Designing a nanobody against a Bacteroidota HPt domain-containing protein

The nanobody covers a mostly helical surface of its target, an HPt domain-containing protein from Bacteroidota. This surface combines hydrophobic side chains with polar and charged ones, and includes a short loop.

Target sequence: MLDRVYDLIQLEELSGGDQDFISMMVDTFLEHTPGQLDELIKAQASNDMVTFGAISHKIKPNIDMFGIKKIIQDIRDLEQLGKAGQNNSELQTKLANVEAELIIAFEQLRQR

Starting nanobody: QLQLVESGGGLVQAGGSMRLSCAASGTGDVILLGWHRQAPGKQRELVARISNQKTKYDDSVKGRFTISRDNTKNTVYLQMNSLKVEDTAVYYCAAIIIDPDGGDFEFDAYWGQGTQVTVSS

Folding the sequences together gives this model.
């Protein structure tokens, strides 16, 4: 019963339902976004908050493009916390949420 | 950042022609450009888009509208011929970019402000 954590609504609107284009976008997301998530986690662990804020800013539109709505506010908050240098328990909780949801999204997109 | 500026809209008589332009300025690799329209009280819908030299058109405009792209100016055009009253709408330019600067990929969607096309009978 668990539904998909992502959607392709925006990609279908922009491409007019071109499945070859959408598959290329999915492949590119799966090729690059896991590495972005890994670097975000490493930046938090090393207290590199400048890098953390920069990666949060860059990964946010990728999350939005693939309709991973449950974590959109979390990634916005992570960007703000990172820019403020606040590597605190709130940030760590939101990062764990983002990681968990992205891992699910990656697996679901791979099985598409 | 990318900015999309539409031009070319206005009033035209049914059966007439009009050409819309959308200039994309900024950084990043534009991988999809398209035109969408929204008639009063209706959902926004794709009219035409171009990606990697492939085009796609809504069935209602096939044979009447032509999308083209000038990569040297990063500009997309919509040539609209044999216009009908039902083509009346606000036309929006949209783009998807990939920005490889800084060693990371960023997918981003941009929309223009829209340009009114009114087809009178």
């Amino acid at each position: 019963m668990l539904d998909r954590v992502y959607d392709l609504i925006q990609l279908e609107e922009l491409s007019g339902g071109d499945q070859d284009f959408i598959s290329m976008m999915v492949d590119t997301f799966l090729e690059h976004t896991p590495g972005q998530l890994d670097e975000l986690i490493k930046a938090q662990a090393s207290n590199d908050m400048v890098t953390f804020g920069a990666i949060s800013h860059k990964i946010k539109p990728n999350i939005d493009m693939f309709g991973i709505k449950k974590i959109i506010q979390d990634i916005r908050d992570l960007e703000q916390l990172g820019k403020a240098g606040q590597n605190n328990s709130e940030l760590q909780t939101k990062l764990a949420n983002v990681e968990a949801e992205l891992i699910i999204a990656f697996e679901q997109l791979r099985q598409r | 950042q990318l900015q999309l500026v539409e031009s070319g809209g206005g009033l035209v008589q049914a059966g007439g022609s009009m050409r819309l332009s959308c200039a994309a300025s900024g950084t990043g690799d534009v991988i999809l450009l398209g035109w969408h329209r929204q008639a009063p009280g209706k959902q926004r819908e794709l009219v035409a888009r171009i990606s990697n030299q492939k085009t796609k058109y809504d069935d209602s405009v096939k044979g009447r509208f032509t999308i083209s792209r000038d990569n040297t100016k990063n500009t997309v055009y919509l040539q609209m011929n044999s216009l009908k009253v039902e083509d009346t709408a606000v036309y929006y330019c949209a783009a998807i970019i990939i920005d490889p600067d800084g060693g990371d990929f960023e997918f981003d969607a941009y929309w223009g402000q829209g340009t009114q096309v009114t087809v009178s009978s």

The target offers nonpolar contacts at Leu14, Phe21, Met25 and Phe29, acidic groups at Glu13, Asp18 and Asp20, and a positive charge at Lys58. All three binder loops (CDR1 to CDR3) and some framework residues meet this surface. Numbering runs sequentially along each chain, without an antibody scheme. Every mutation is made in the template, the best binder so far. All structures and outcomes are computed, and none has been checked by experiment.

1. Q: Binder Leu32, in CDR1, rests against target Leu14, Ser15 and Phe21. What does L32F do? A: Predicted binding is reduced. No reliable pose emerges, so new contacts are unknown, but the ring may be too bulky for this spot.

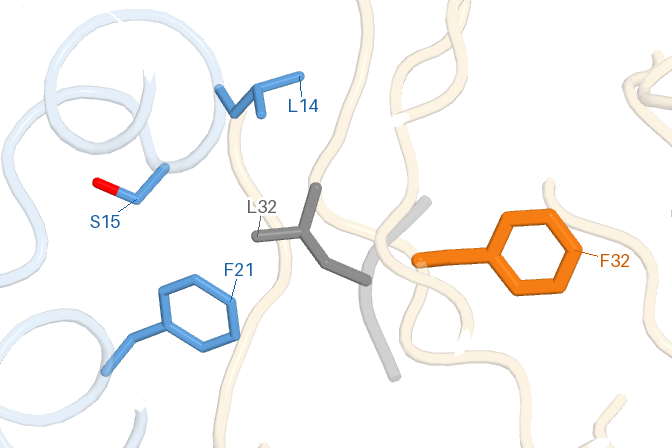
L32F beside target Leu14, Ser15 and Phe21, with the old side chain gray, the new one orange and target residues blue. Here and below, any dashes link polar atoms that lie close in one sampled model; only those that persist from model to model count as bonds in the text.

2. Q: What if L32I, at the same spot, is paired with D108T, which replaces a CDR3 aspartate lying against target Pro61? A: The design ranks worse. Ile32 keeps only target Phe21, Thr108 just grazes target Pro61 and Met65, and binder His36 stops packing against target Glu13. Thinner packing is a plausible cause, though neither mutation can be singled out.

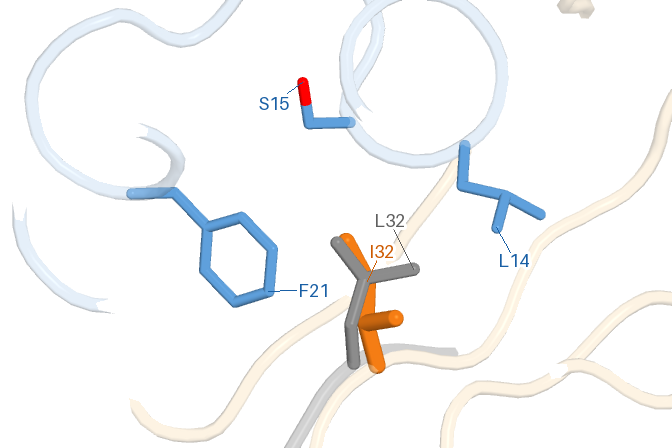
L32I with target Leu14, Ser15 and Phe21.

3. Q: Binder Ser51, in CDR2, touches target Phe21. How does S51R fare? A: Predicted binding is essentially unchanged, and the template stays. Arg51 keeps that contact and adds a salt bridge to target Asp18. That acid already pairs with binder Arg49, so a second partner may add little.

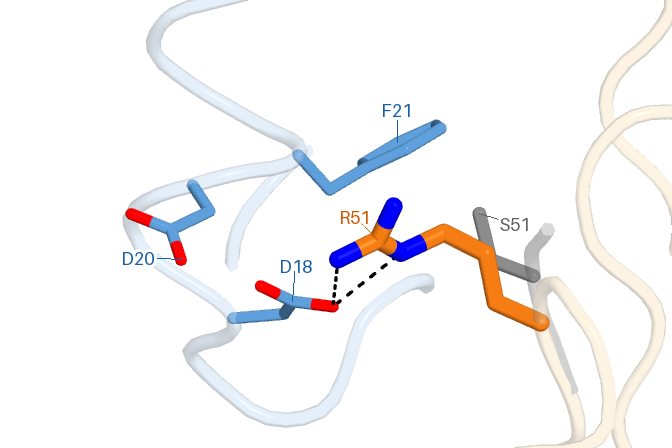
S51R with target Asp18, Asp20 and Phe21.

4. Q: Binder Phe105, in CDR3, leans on target His32 while its backbone hydrogen-bonds to target Gln36 and Asn62. What follows from F105I? A: Predicted binding is improved, and this design becomes the template. Ile105 retains those contacts and also reaches target Thr28, while binder His36 trades packing on target Glu13 for a hydrogen bond to its backbone. The compact, branched side chain probably fits the helix more closely.

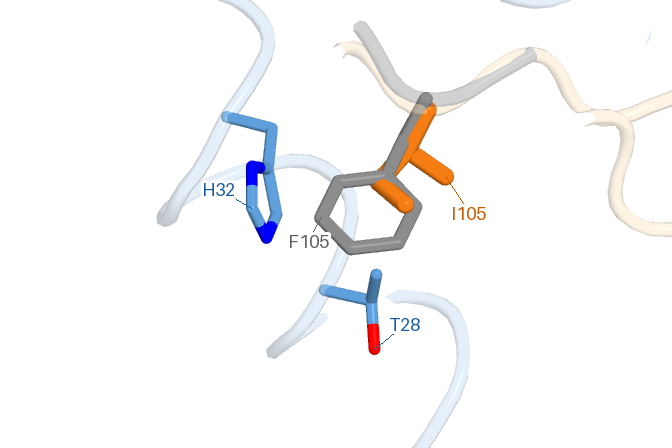
F105I with target Thr28 and His32.

5. Q: Binder Glu106, in CDR3, lies against target Lys58 and Pro61. Does E106N matter? A: It ranks about level and is not kept. Asn106 stays on Lys58, leaves Pro61 and hydrogen-bonds to target Gln36, which loses its bond to the backbone of binder Ile105. Gains and losses seem to cancel.

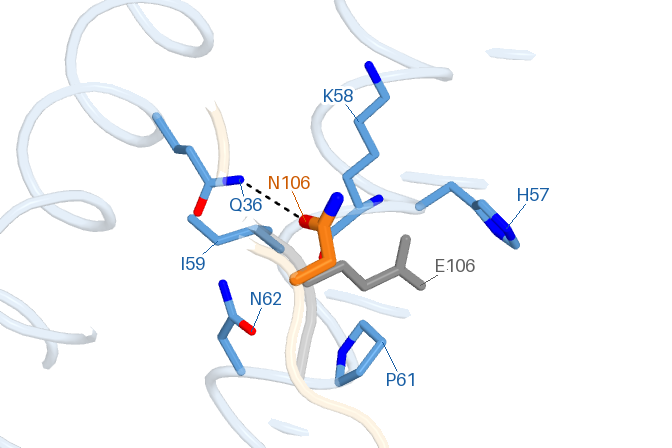
E106N with target Gln36, Lys58, Pro61 and their neighbors.

6. Q: How does L32K affect the binder leucine that meets target Leu14, Ser15 and Phe21? A: The calculation strongly disfavors it. The binder cannot be placed with confidence, possibly because burying a charge among largely nonpolar neighbors is costly.

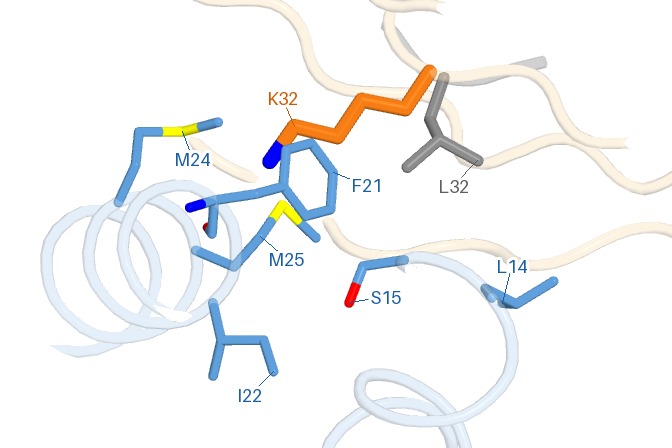
L32K laid onto the template's pose, near target residues including Leu14, Ser15 and Phe21.

7. Q: With Ile105 in the template, binder Leu32 still contacts target Leu14, Ser15 and Phe21. What does L32F do now? A: This design is expected to be a much weaker binder. Again there is no trustworthy pose. Together with the isoleucine and lysine designs, this suggests that leucine's shape matters as well as its hydrophobicity.

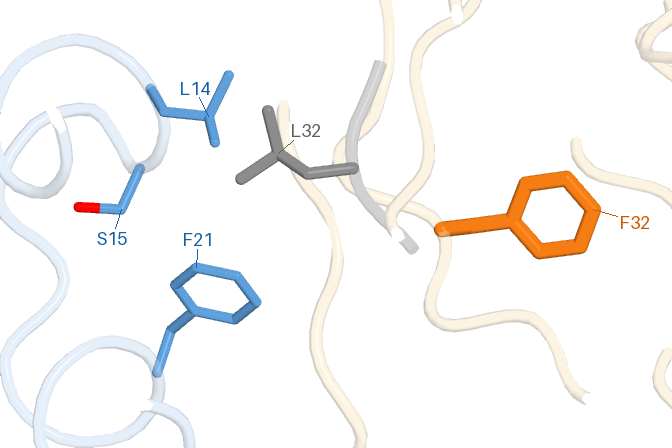
L32F in the Ile105 template, with target Leu14, Ser15 and Phe21.

8. Q: Binder Lys56, in CDR2, hydrogen-bonds to the backbone of target Gly16. What comes of K56R? A: The ranking hardly moves, so lysine stays. Arg56 gives up that bond and rests against target Asp18, apparently an even trade along the target's loop.

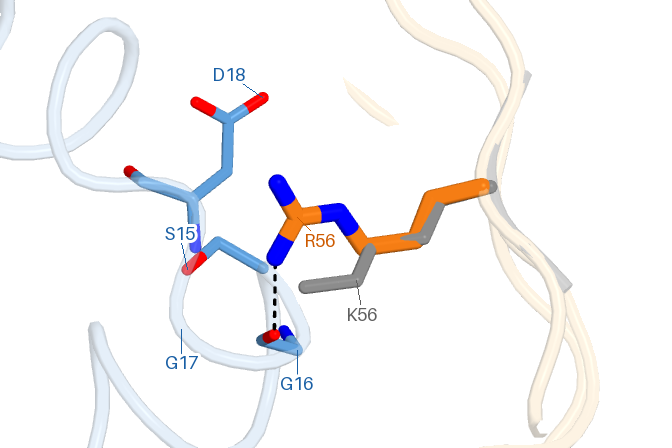
K56R with target Ser15, Gly16, Gly17 and Asp18.

9. Q: Binder Arg49, in CDR2, forms a salt bridge with target Asp18 and a hydrogen bond to the backbone of target Ser15. How does R49Q compare? A: Predicted binding is about the same, and the template is retained. Gln49 loses the salt bridge but keeps the hydrogen bond and packs against Ser15. The charge pair therefore looks dispensable.

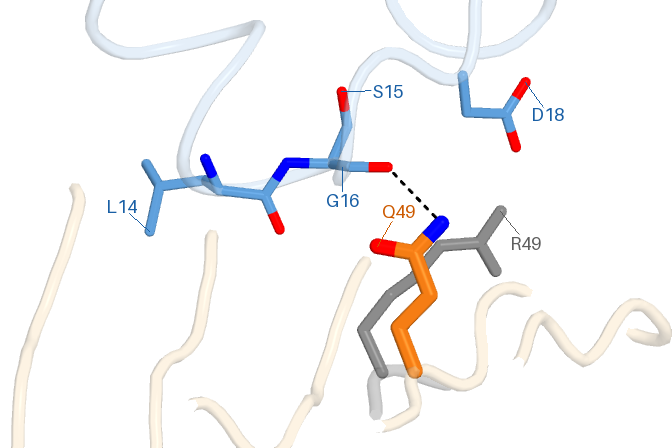
R49Q with target Leu14, Ser15, Gly16 and Asp18.

10. Q: Binder Ile96, in CDR3, sits against target Leu14, Phe21 and Met65. What is the effect of I96P? A: Predicted binding is sharply reduced, and no dependable pose is found. Proline restricts the backbone and lacks an amide hydrogen, so it may distort the base of CDR3 as well as remove hydrophobic contact.

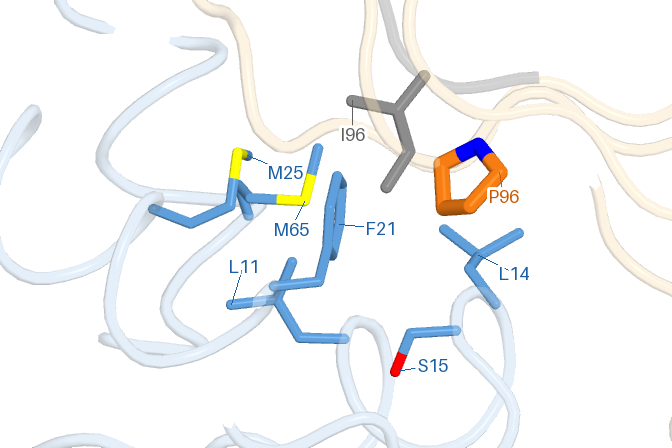
I96P laid onto the template's pose, near target residues including Leu14, Phe21 and Met65.

11. Q: Binder Ala109, in CDR3, only brushes target Gln10, Leu14 and Met65. What happens with A109T? A: It ranks far worse. Thr109 hydrogen-bonds to Gln10 and packs against Leu14, but binder Asp101 and Glu106 lose their packing on target Lys58, and binder His36 loses its bond to target Glu13. The extra bulk may shift the binder away from other contacts.

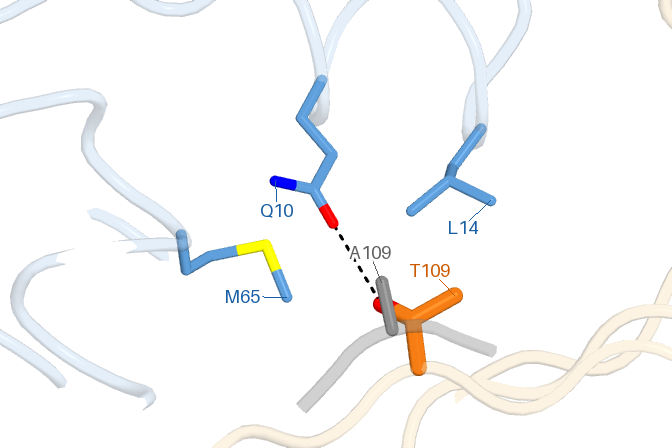
A109T with target Gln10, Leu14 and Met65.

12. Q: In CDR3, binder Gly103 has no steady target contact, while Phe107 touches target Met25, Thr28, Phe29, Met65 and Phe66 and bonds through its backbone to target Asn62. What do G103Y and F107L do together? A: The pair is favored by the calculation and enters the template. Tyr103 lies on target Ala54, Ile55 and Lys58, and its backbone bonds to target Gln36. Leu107 loses Met65 and Phe66, keeps the rest and also packs against Asn62. Elsewhere, binder Ile96 reaches target Met25, and binder Asp104 bonds to target His32. Wider coverage and a better fit may both help, but this design cannot separate them.

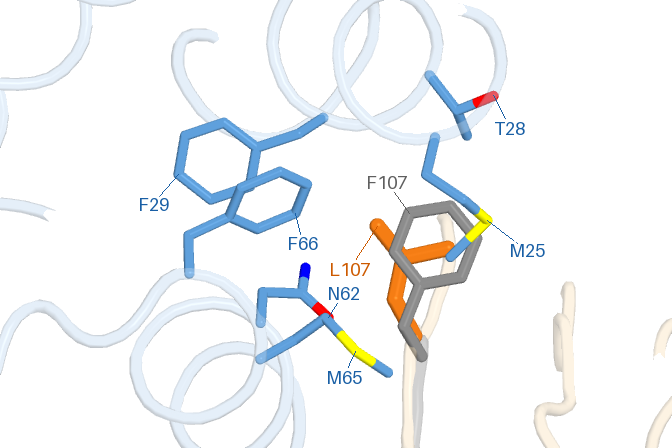
F107L with target Met25, Thr28, Phe29, Asn62, Met65 and Phe66.

13. Q: Binder Asp104, in CDR3, hydrogen-bonds to target His32 and packs against it and target Gln36. Where does D104S rank? A: It falls below the template. Ser104 touches only Gln36, and binder Tyr103 loses its backbone bond to that residue. Serine may give up useful contacts with too little in return.

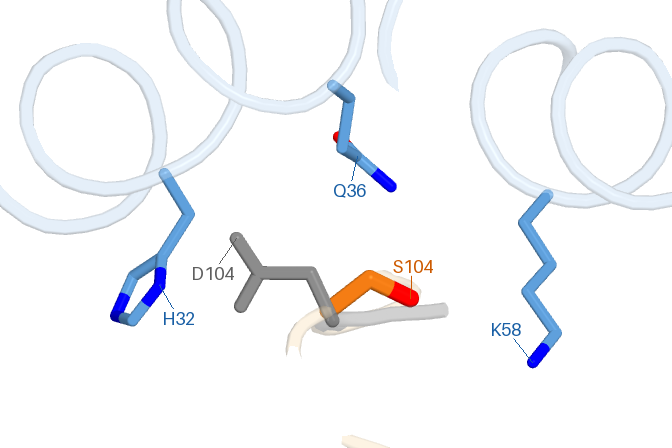
D104S with target His32, Gln36 and Lys58.

14. Q: What about D104G, which removes that same side chain from target His32 and Gln36? A: Predicted binding is greatly improved, making this the new template. Gly104 only skims target Gln36 and Lys58, and the backbone bond from binder Tyr103 to Gln36 is lost here too. The contacts do not explain the gain. Glycine may permit a loop shape that is strained with either aspartate or serine.

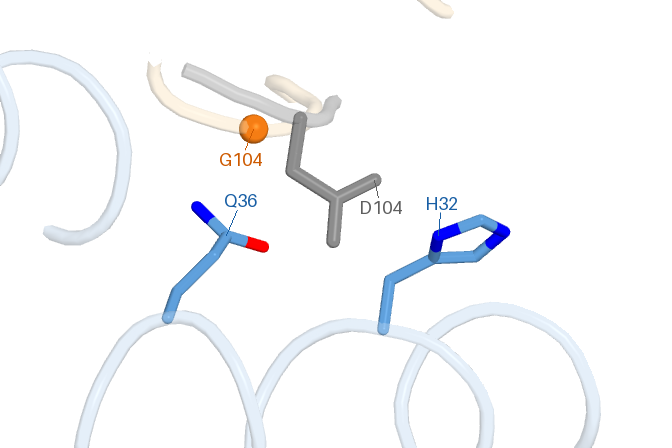
D104G with target His32 and Gln36.

15. Q: Binder Leu107 nestles among target Met25, Thr28, Phe29 and Asn62. What does the reversal L107F do? A: A weaker binder is expected, so leucine stays. Phe107 keeps those contacts and adds target Met65, so touching more residues is no guarantee of a better rank. Tested alone in this template, leucine is preferred, perhaps because it fits with less crowding.

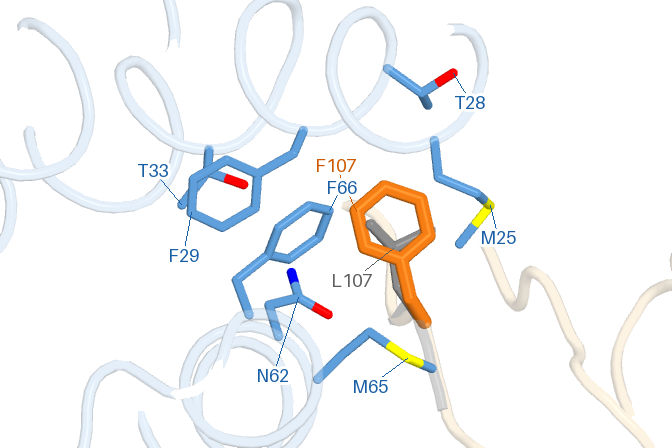
L107F among target residues including Met25, Thr28, Phe29, Asn62 and Met65.

16. Q: Binder Glu106 now forms a salt bridge with target Lys58 and packs against it and target Pro61. What does E106S change? A: The calculation has no clear preference, and glutamate is retained. Ser106 touches both residues and bonds to the backbone of Lys58, while binder Asp99 gains a salt bridge to that lysine, which may compensate.

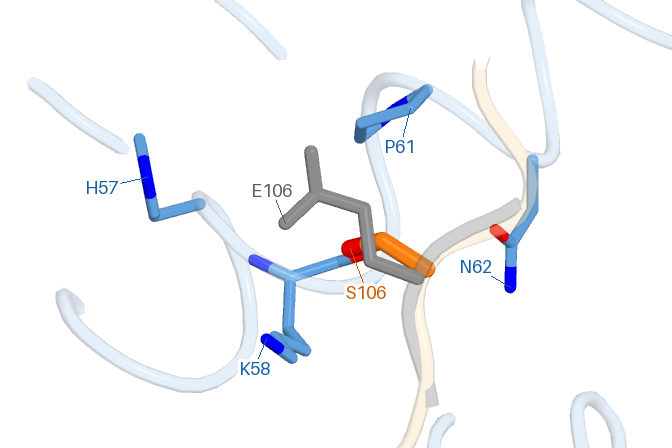
E106S with target His57, Lys58, Pro61 and Asn62.

The best overall is design 14, which carries G103Y, D104G, F105I and F107L. It ranks far better than the start and has a confidently predicted interface.

Final nanobody: QLQLVESGGGLVQAGGSMRLSCAASGTGDVILLGWHRQAPGKQRELVARISNQKTKYDDSVKGRFTISRDNTKNTVYLQMNSLKVEDTAVYYCAAIIIDPDGYGIELDAYWGQGTQVTVSS

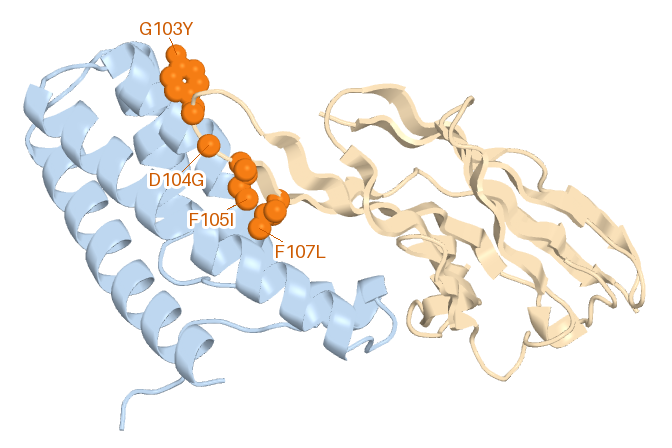
The final complex, with the target pale blue, the binder pale orange and side chains that differ from the start as orange spheres.

The predictions favor a binder that meets this target's hydrophobic surface with medium-sized aliphatic side chains. Binder Leu32 and Ile96 cover target Leu14 and Phe21, supported by binder Ile31 and Trp111, which go untested. Binder Leu107 lies on target Met25, Thr28 and Phe29, and binder Ile105 on target His32. Each is preferred to phenylalanine, and each bonds through its backbone to target Asn62. Glycine is strongly favored at binder position 104. Beside it, Tyr103 extends the interface to target Thr51, Ala54 and Ile55, although its own contribution is never isolated.

Binder positions 49, 51, 56 and 106 tolerate the polar replacements tried, and adding or removing a salt bridge there makes little predicted difference. The predictions argue against an aromatic or charged replacement such as phenylalanine or lysine at binder position 32, proline at 96, serine at 104, and threonine in place of the small Ala109.